# A minibinder against the ribosome-associated translation inhibitor RaiA

This site on RaiA, from a Deltaproteobacteria bacterium, posed a mixed chemical problem: a highly charged helix ran into a loop rich in aromatic residues and prolines. A partner had to cover nonpolar rings while accommodating nearby charges and backbone polar groups.

Target sequence: MRHQDLETEAHHQLRRIVRTVDKKIQLQVQDGPSPQDPLLTLQLVQGTQQATMEVSVEEIRRAVENARDRARLRERVKRTHERLWFPTKPAPFFSTKAIRPGSESFAHFRPSGGRR

Starting 88-residue minibinder: SRLKRRLERFGLEMYRRQRREGGRFDFDRFIRRVLRELRRDFPGLSERKLQRIAALFRWFYEFVRKRGPPEKAFRRAFRRLLEELLAQ

The two are predicted to dock like this:
């Protein structure tokens, strides 16, 4: 879906949600990966870092209409913002010395951003 | 819990010292003190749990050093991952 086809109220709601997570996040609403799919890409930019998430148009419209769906979308934005600063996977997996004391500690008891 | 609150205080101390002192911050000295105090004040903690806590602190230390996150982002992520570690 093209981002310009999303209604103005939905754009405003997205910006409000992102602002509640952190006022310094710059949001860019981008076209989805496929014009046939009702998906958009949200890019969050803060400092020199960025992260993206895909969101359905339906999810955005539900967030406009009710607080429960808005809170769910907000939680997704929070998790993307965390990933922007603290990636959920790769650095500990690729640098065991940075996390040692032992390979078993790192391999089995990852922070929740990684799998055990 | 009492352990969770103590670890959040240590995490925030690490973040703030790291941001203030930059490359002069001695993580190895910091974490040795943290582990010493945890052994003293929470004697029921296994060495395995202590090593997992140390690994969590080192992981955050490295990303704070590399990326310079704002304090709010650090506190949210640290609390979330700490809660998951302690739930195990």
């Amino acid at each position: 879906m093209r981002h310009q086809d999303l209604e103005t109220e939905a754009h405003h709601q997205l910006r409000r949600i992102v602002r509640t997570v952190d006022k310094k996040i710059q949001l860019q609403v981008q076209d989805g990966p496929s014009p046939q799919d009702p998906l958009l890409t949200l890019q969050l930019v803060q400092g020199t870092q960025q992260a993206t998430m895909e969101v359905s148009v339906e999810e955005i419209r539900r967030a406009v209409e009710n607080a429960r769906d808005r809170a769910r979308l907000r939680e997704r934005v929070k998790r993307t913002h965390e990933r922007l600063w603290f990636p959920t996977k790769p650095a500990p997996f690729f640098s065991t010395k940075a996390i040692r004391p032992g390979s078993e500690s790192f391999a089995h008891f990852r922070p929740s951003g990684g799998r055990r | 819990s009492r352990l969770k609150r103590r670890l959040e205080r240590f995490g925030l101390e690490m973040y703030r010292r790291q941001r203030r002192e930059g490359g002069r911050f001695d993580f190895d000295r910091f974490i040795r003190r943290v582990l010493r105090e945890l052994r003293r004040d929470f004697p029921g903690l296994s060495e395995r749990k202590l090593q997992r806590i140390a690994a969590l602190f080192r992981w955050f230390y490295e990303f704070v050093r590399k990326r310079g996150p704002p304090e709010k982002a650090f506190r949210r992520a640290f609390r979330r991952l700490l809660e998951e570690l302690l739930a195990q």

All structures and effects on binding were computed, not measured. Residues below belong to the binder unless assigned to the target, and each mutant was built from and compared with the working design, the best one up to that point.

Initially, Trp59, Phe60, Phe63 and Val64 of helix 3 surrounded target Phe86, together with Phe74 and Ala77 of helix 4. Pro69 and Pro70, in the connecting loop, joined Ala73 against target Trp85.

## Helices 3 and 4 and their connecting loop

In a word, the prediction for R52Y/P70I/A77M was worse, and by a wide margin. Arg52 had lacked a stable partner, whereas Pro70 had rested on target Trp85 and Ala77 on target Glu82 and Phe86. The mutant could not be placed reliably, so crowding by the larger side chains at 70 and 77 remained a conjecture.

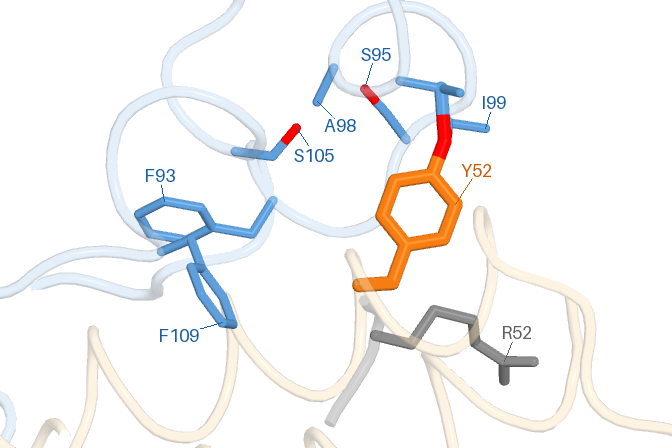
R52Y, with the old side chain gray, the new one orange and target residues, including Phe93, Ile99 and Phe109, blue. Here and below, any dashes link polar atoms that lie close in one sampled model; some don't hold up in repeat predictions, and the text doesn't count them.

Q51V/R67H/F74Y greatly weakened predicted binding. Gln51 had made no lasting contact, but Arg67 had lain against target Gln49, Trp85 and Pro87 and hydrogen-bonded to the target Leu84 backbone. Phe74 had met target Phe86. No dependable complex emerged; histidine's shorter reach or burial of the tyrosine hydroxyl may have contributed.

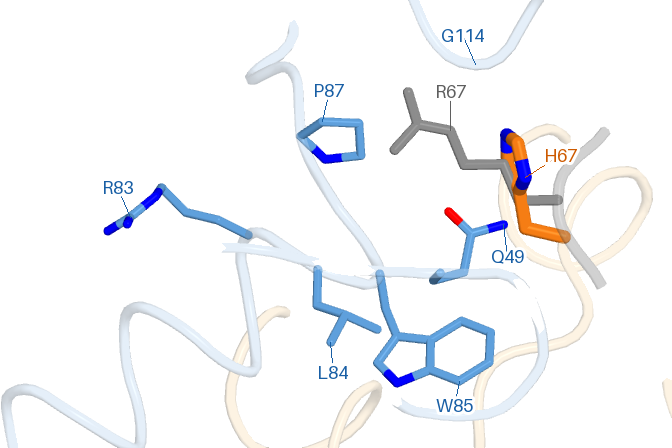
R67H beside target Gln49, Leu84, Trp85 and Pro87.

The bottom line on F60Y/A73P/A77V was much poorer predicted binding. All three original residues had touched target Trp85 or Phe86, and the new arrangement was uncertain. Proline, which lacks a backbone amide hydrogen, could have disrupted helix 4, although its effect was not isolated.

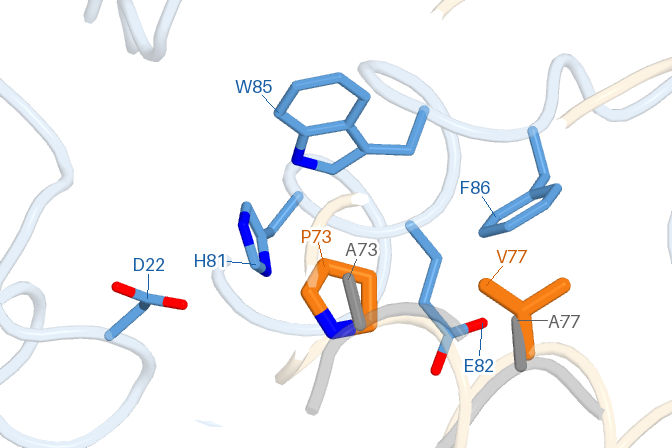
A73P and A77V, overlaid on the earlier pose, with target Glu82, Trp85 and Phe86.

R48E/F63N/P69A was, in a word, better in the predictions. Position 48 stayed outside the interface, and Ala69 preserved proline's contacts with target Trp85 and Phe86. Asn63 kept target Phe86 but gave up target Pro87, while the binder shifted and Arg67 lost its bond to the target Leu84 backbone. These contacts did not explain the gain. All three substitutions entered the working design.

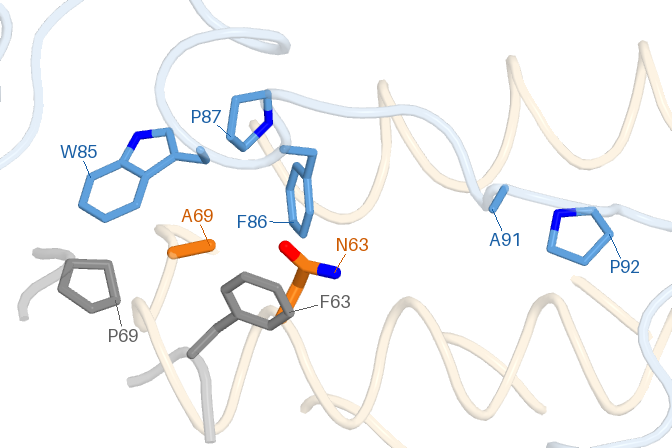
F63N and P69A with target Trp85, Phe86 and Pro87.

D26N/R58P/A77G sharply reduced modelled binding. Loop residue Asp26 had no regular partner, Arg58 had only grazed target Glu104, and Ala77 had sat against target Glu82 and Phe86. No credible placement was found, perhaps because proline and glycine both tend to destabilize helices.

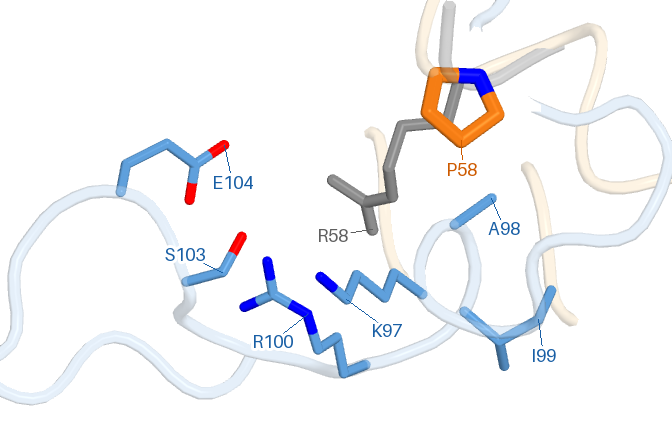
R58P, overlaid on the earlier pose, near target Ile99, Arg100 and Glu104.

## The target's charged helix and its surroundings

The net result of R67K/A73M/R76L was poorer predicted binding. In a shifted complex, Lys67 hydrogen-bonded to the target Trp85 backbone, where arginine had bonded to target Gln49. Met73 extended alanine's contact with target Trp85 to target His81 and Glu82. Leu76 lost arginine's bond to the target Val21 backbone and merely brushed target Glu82. Methionine's extra packing apparently could not offset the other changes.

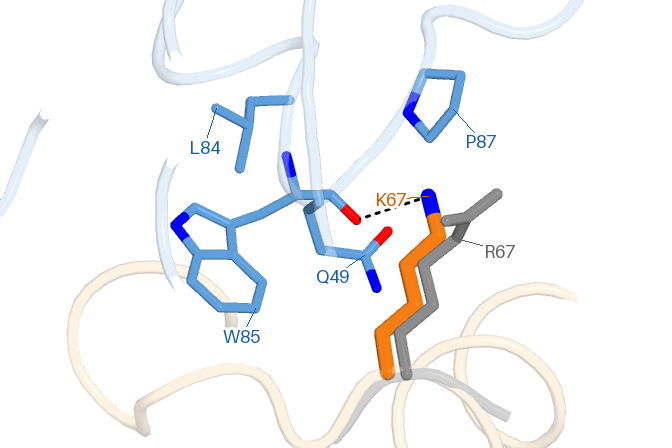
R67K with target Gln49, Trp85 and Pro87, the old binder overlaid on the new pose.

Put briefly, F27W/R76Q/A77N was predicted to be far worse. Phe27, in helix 2, had not engaged RaiA, while Arg76 and Ala77 together had contacted target Val21, Lys78, Glu82 and Phe86. The mutant's position was unresolved, but a larger, polar residue at 77 may have fitted badly beside the target's phenyl ring.

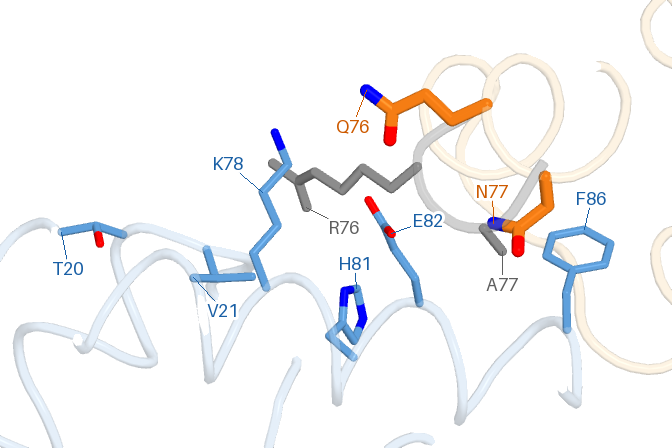
R76Q and A77N with target Val21, Lys78, Glu82 and Phe86.

R32K/R67L/R76V weakened computed binding. Position 32 remained uninvolved. Leu67 still covered target Trp85 and Pro87 but could not hydrogen-bond to target Gln49, and Val76 retained only a glancing contact with target Lys78. The binder moved, also breaking a salt bridge between Glu84 and target Lys89, so no single loss could be blamed.

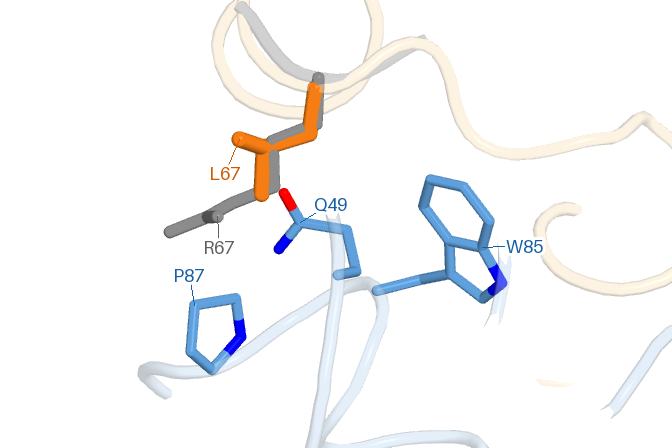
R67L with target Gln49, Trp85 and Pro87, the old binder overlaid on the new pose.

For A54I/A69D/R80L, the upshot was much poorer predicted binding. Ala54 had made no consistent contact, Ala69 had adjoined target Trp85 and Phe86, and Arg80 had formed a salt bridge with target Glu82. No trustworthy complex was obtained. A carboxylate beside the rings and removal of the ion pair were both plausible costs.

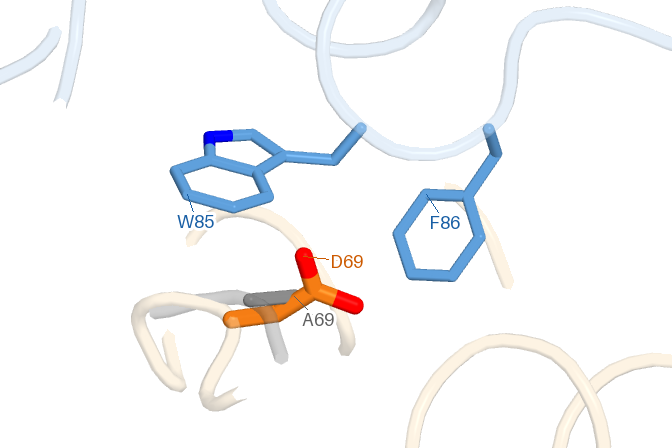
A69D, overlaid on the earlier pose, beside target Trp85 and Phe86.

## The target from Trp85 through the following loop

In a word, F27M/R52V/L85V was neutral in the predictions. Position 27 still had no target partner. As the binder shifted, position 52 exchanged packing on target Phe94 for faint contacts with target Phe93, Thr96 and Phe109, while position 85 moved from target Phe93 to Phe94. Gln88 gained a hydrogen bond to the target Phe94 backbone. The changes seemingly balanced, and none was kept.

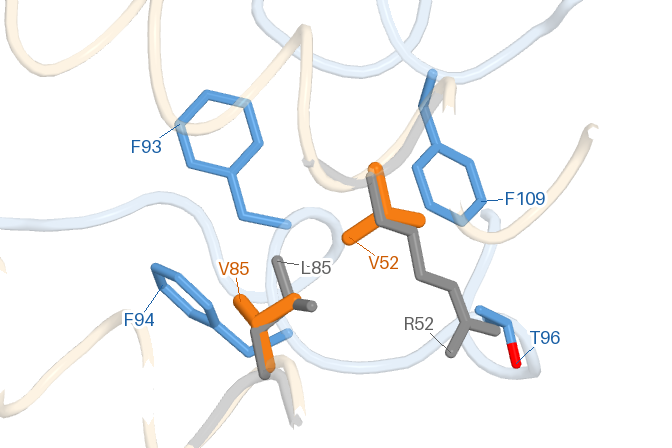
R52V and L85V with target Phe93, Phe94, Thr96 and Phe109, the old binder overlaid on the new pose.

D26L/Q51N/P70L severely weakened predicted binding. Asp26 had been outside the interface and Gln51 had skimmed target Ile99, whereas Pro70 had lain on target Trp85. The mutant had no well-defined binding position; losing proline's rigidity may have altered the loop between helices 3 and 4.

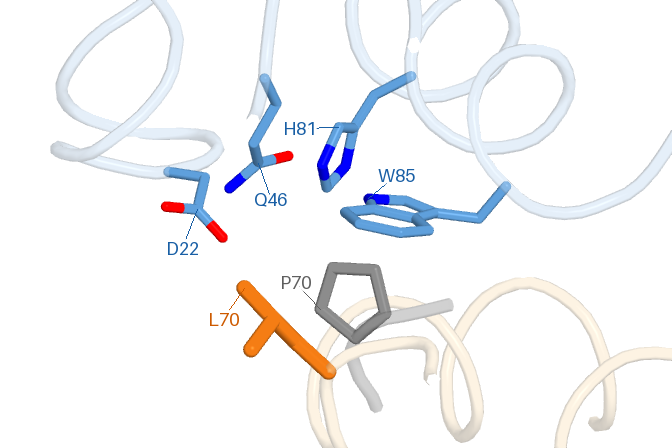
P70L near target Asp22, Gln46, His81 and Trp85.

The verdict on R52Y/R58N/R76Q was poorer modelled binding. Position 52 left target Phe94 for target Phe93 and Pro101, Asn58 reached target Phe109, and Trp59 gained a hydrogen bond to the target Thr88 backbone. Gln76 lost the bond to target Val21 and scarcely met target Lys78 and Glu82. These mixed changes, in a shifted complex, offered no clear explanation.

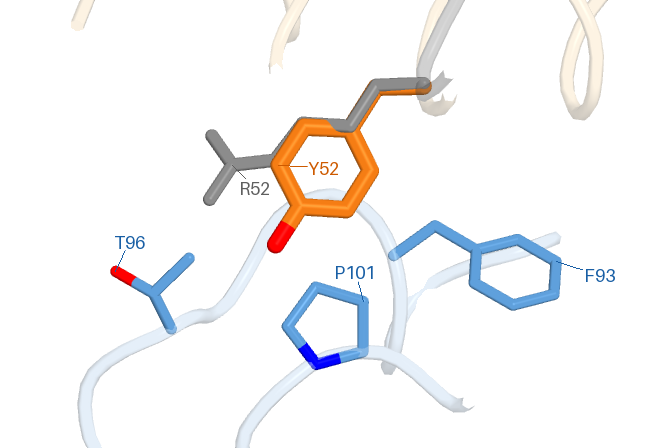
R52Y with target Phe93, Thr96 and Pro101, the old binder overlaid on the new pose.

In short, R52M/A55Q/R67F was predicted to be far better. Position 52 switched from target Phe94 to Phe93, joined there by the previously unengaged position 55. Phe67 lay against target Gln49 and Pro87, giving up arginine's hydrogen bond and its contact with target Trp85. The repositioned binder shed some packing, including that of Val64 on target Phe86, but Trp59 and Asn63 now hydrogen-bonded to the target Thr88 backbone, and Asn63 also to its side chain. Aromatic rings pack well against proline, so Phe67 may have helped align these bonds, although it was not tested alone. This mutant became the working design.

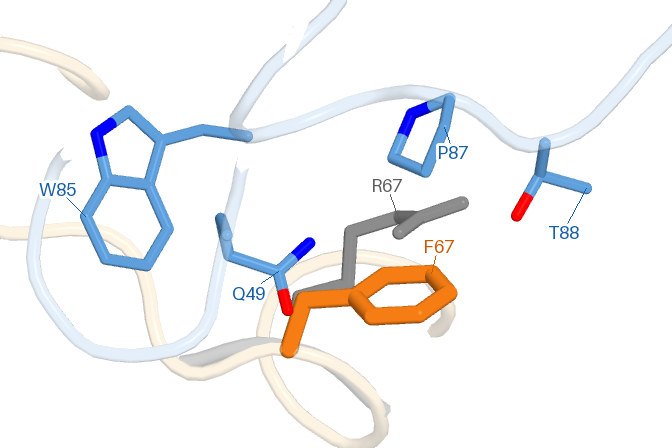
R67F with target Gln49, Trp85, Pro87 and Thr88, the old binder overlaid on the new pose.

## The center of the interface and its flanks

L12R/E37R/A77V greatly weakened predicted binding. Positions 12 and 37, in helices 1 and 2, had no stable target contact before or after. Val77 met target Glu82 and Phe86, as alanine had, but the binder shifted. Met52 left target Phe93 and both bonds to the target Thr88 backbone disappeared, although Trp59 found that residue's side chain. The branched valine may have been too bulky, but the new arginines could also have affected the fold.

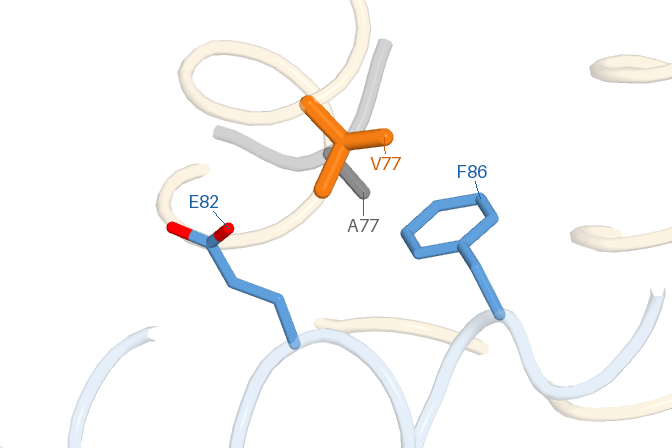
A77V against target Glu82 and Phe86.

The bottom line on E47D/Q55D/F67N was much poorer computed binding. Position 47 stayed uninvolved, Asp55 lost target Phe93, and Asn67 only grazed target Trp85 in place of the ring's contacts with target Gln49 and Pro87. The hydrogen bonds from Trp59 and Asn63 to target Thr88 vanished as the binder moved, suggesting that a small amide could not stand in for the ring.

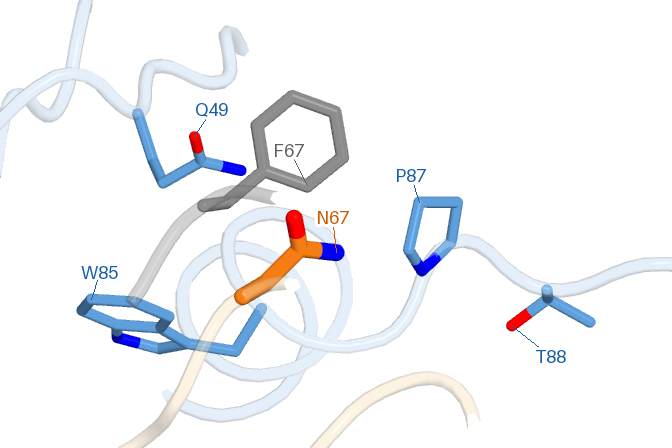
F67N with target Gln49, Trp85, Pro87 and Thr88.

Summed up, the prediction for F67H/R76W/L81F was far worse. His67 kept target Gln49 and bonded to the target Trp85 backbone, but lost target Pro87. Trp76 traded target Val21 for target Lys78 and Glu82, and position 81 moved from target Phe94 to Lys89. Both bonds to the target Thr88 backbone broke, and the new contacts evidently did not compensate.

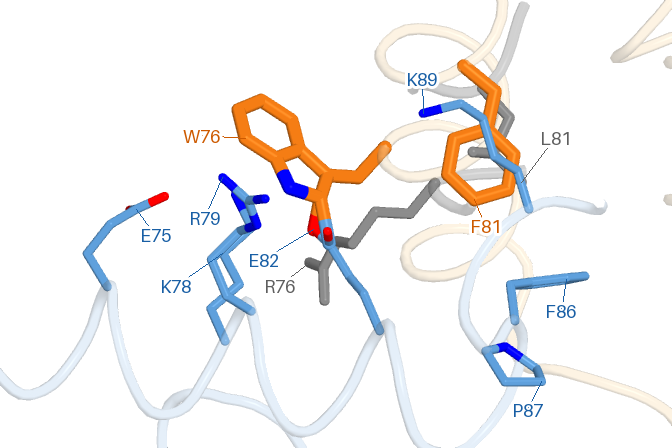
R76W and L81F with target Lys78, Glu82, Phe86 and Lys89.

R39H/A54G/F67Q sharply lowered expected binding. Positions 39 and 54 lacked steady partners in either design. Gln67 hydrogen-bonded to target Gln49 and the target Trp85 backbone, yet its packing on target Pro87 was gone, as were the binder's bonds to the target Thr88 backbone. This suggested that the ring mattered more than local hydrogen bonding, though Gly54 might also have loosened helix 3.

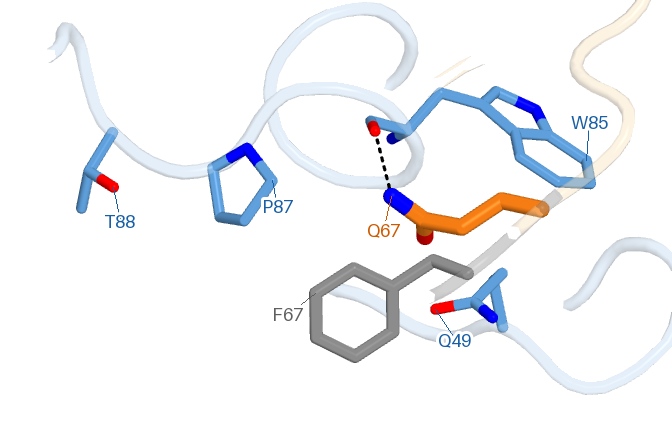
F67Q with target Gln49, Trp85, Pro87 and Thr88.

The net result of A54V/W59Y/F67N was much poorer predicted binding. Val54 acquired a contact with target Phe106, but Tyr59 lay on target Lys89 and Pro90, whereas tryptophan had engaged target Phe86 and Thr88. Asn67 kept only target Gln49, and Asn63 lost its bonds to target Thr88. Either aromatic replacement could have displaced helix 3.

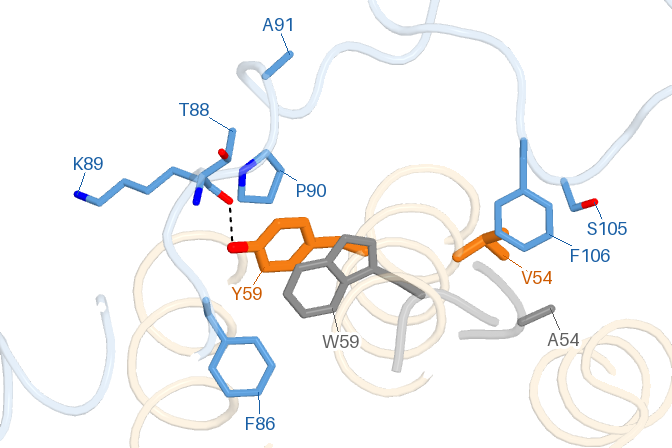
W59Y and A54V with target Phe86, Thr88, Lys89, Pro90 and Phe106.

Q55D/R58K/R76E was, in a word, neutral for predicted binding. Asp55 preserved the contact with target Phe93, and position 58 stayed unengaged. Glu76 lost the bond to target Val21 and only brushed target Lys78, but relief of arginine's repulsion from target Arg74 and Lys78 may have compensated. The binder shifted, separating Met52 from target Phe93 and Trp59 from the target Thr88 backbone, while Asn63 kept its bonds. The substitutions were not retained.

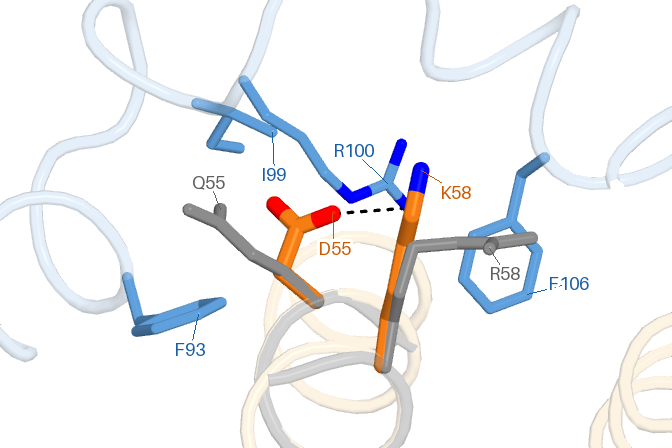
Q55D and R58K with target Phe93, Ile99, Arg100 and Phe106, the old binder overlaid on the new pose.

## The interface as a whole

The best design combined R48E/F63N/P69A with R52M/A55Q/R67F. Its interface was modelled with confidence, and its predicted binding was far better than that of the start.

Final sequence: SRLKRRLERFGLEMYRRQRREGGRFDFDRFIRRVLRELRRDFPGLSEEKLQMIAQLFRWFYENVRKFGAPEKAFRRAFRRLLEELLAQ

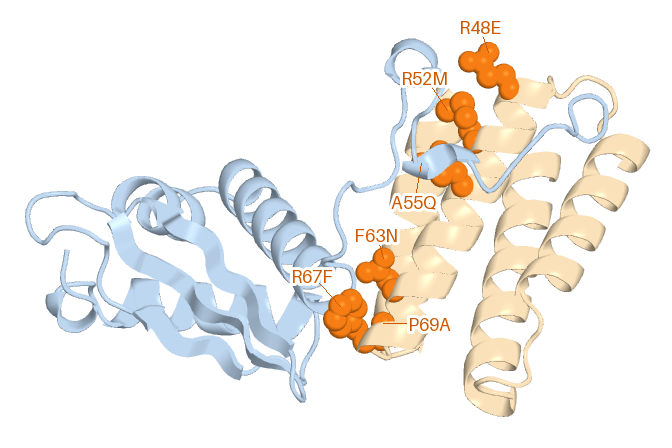
The final complex, with the target pale blue, the binder pale orange and side chains that differ from the start as orange spheres.

The predictions favored a largely nonpolar cradle for target Trp85 and Phe86, built from aromatic Trp59, Phe60 and Phe74 and compact Ala69, Pro70, Ala73 and Ala77. Beside it, they favored phenylalanine at 67 against target Gln49 and Pro87, and asparagine at 63 bonded to target Thr88. Every weaker mutant of the best design lost the bond from Asn63 to the target backbone, whereas the corresponding bond from Trp59 appeared dispensable.

At the edges, Arg80 paired with target Glu82, Met52 and Gln55 covered target Phe93, and Leu81, Glu84 and Leu85 met target Phe94. Positions 55 and 76 tolerated acidic residues in one combination.

The predictions disfavored mutants that replaced Ala77, Pro70 or Phe67, put a charge at 69, or introduced proline or glycine into helices 3 and 4. Because substitutions always came in groups, these preferences remained inferences about individual positions.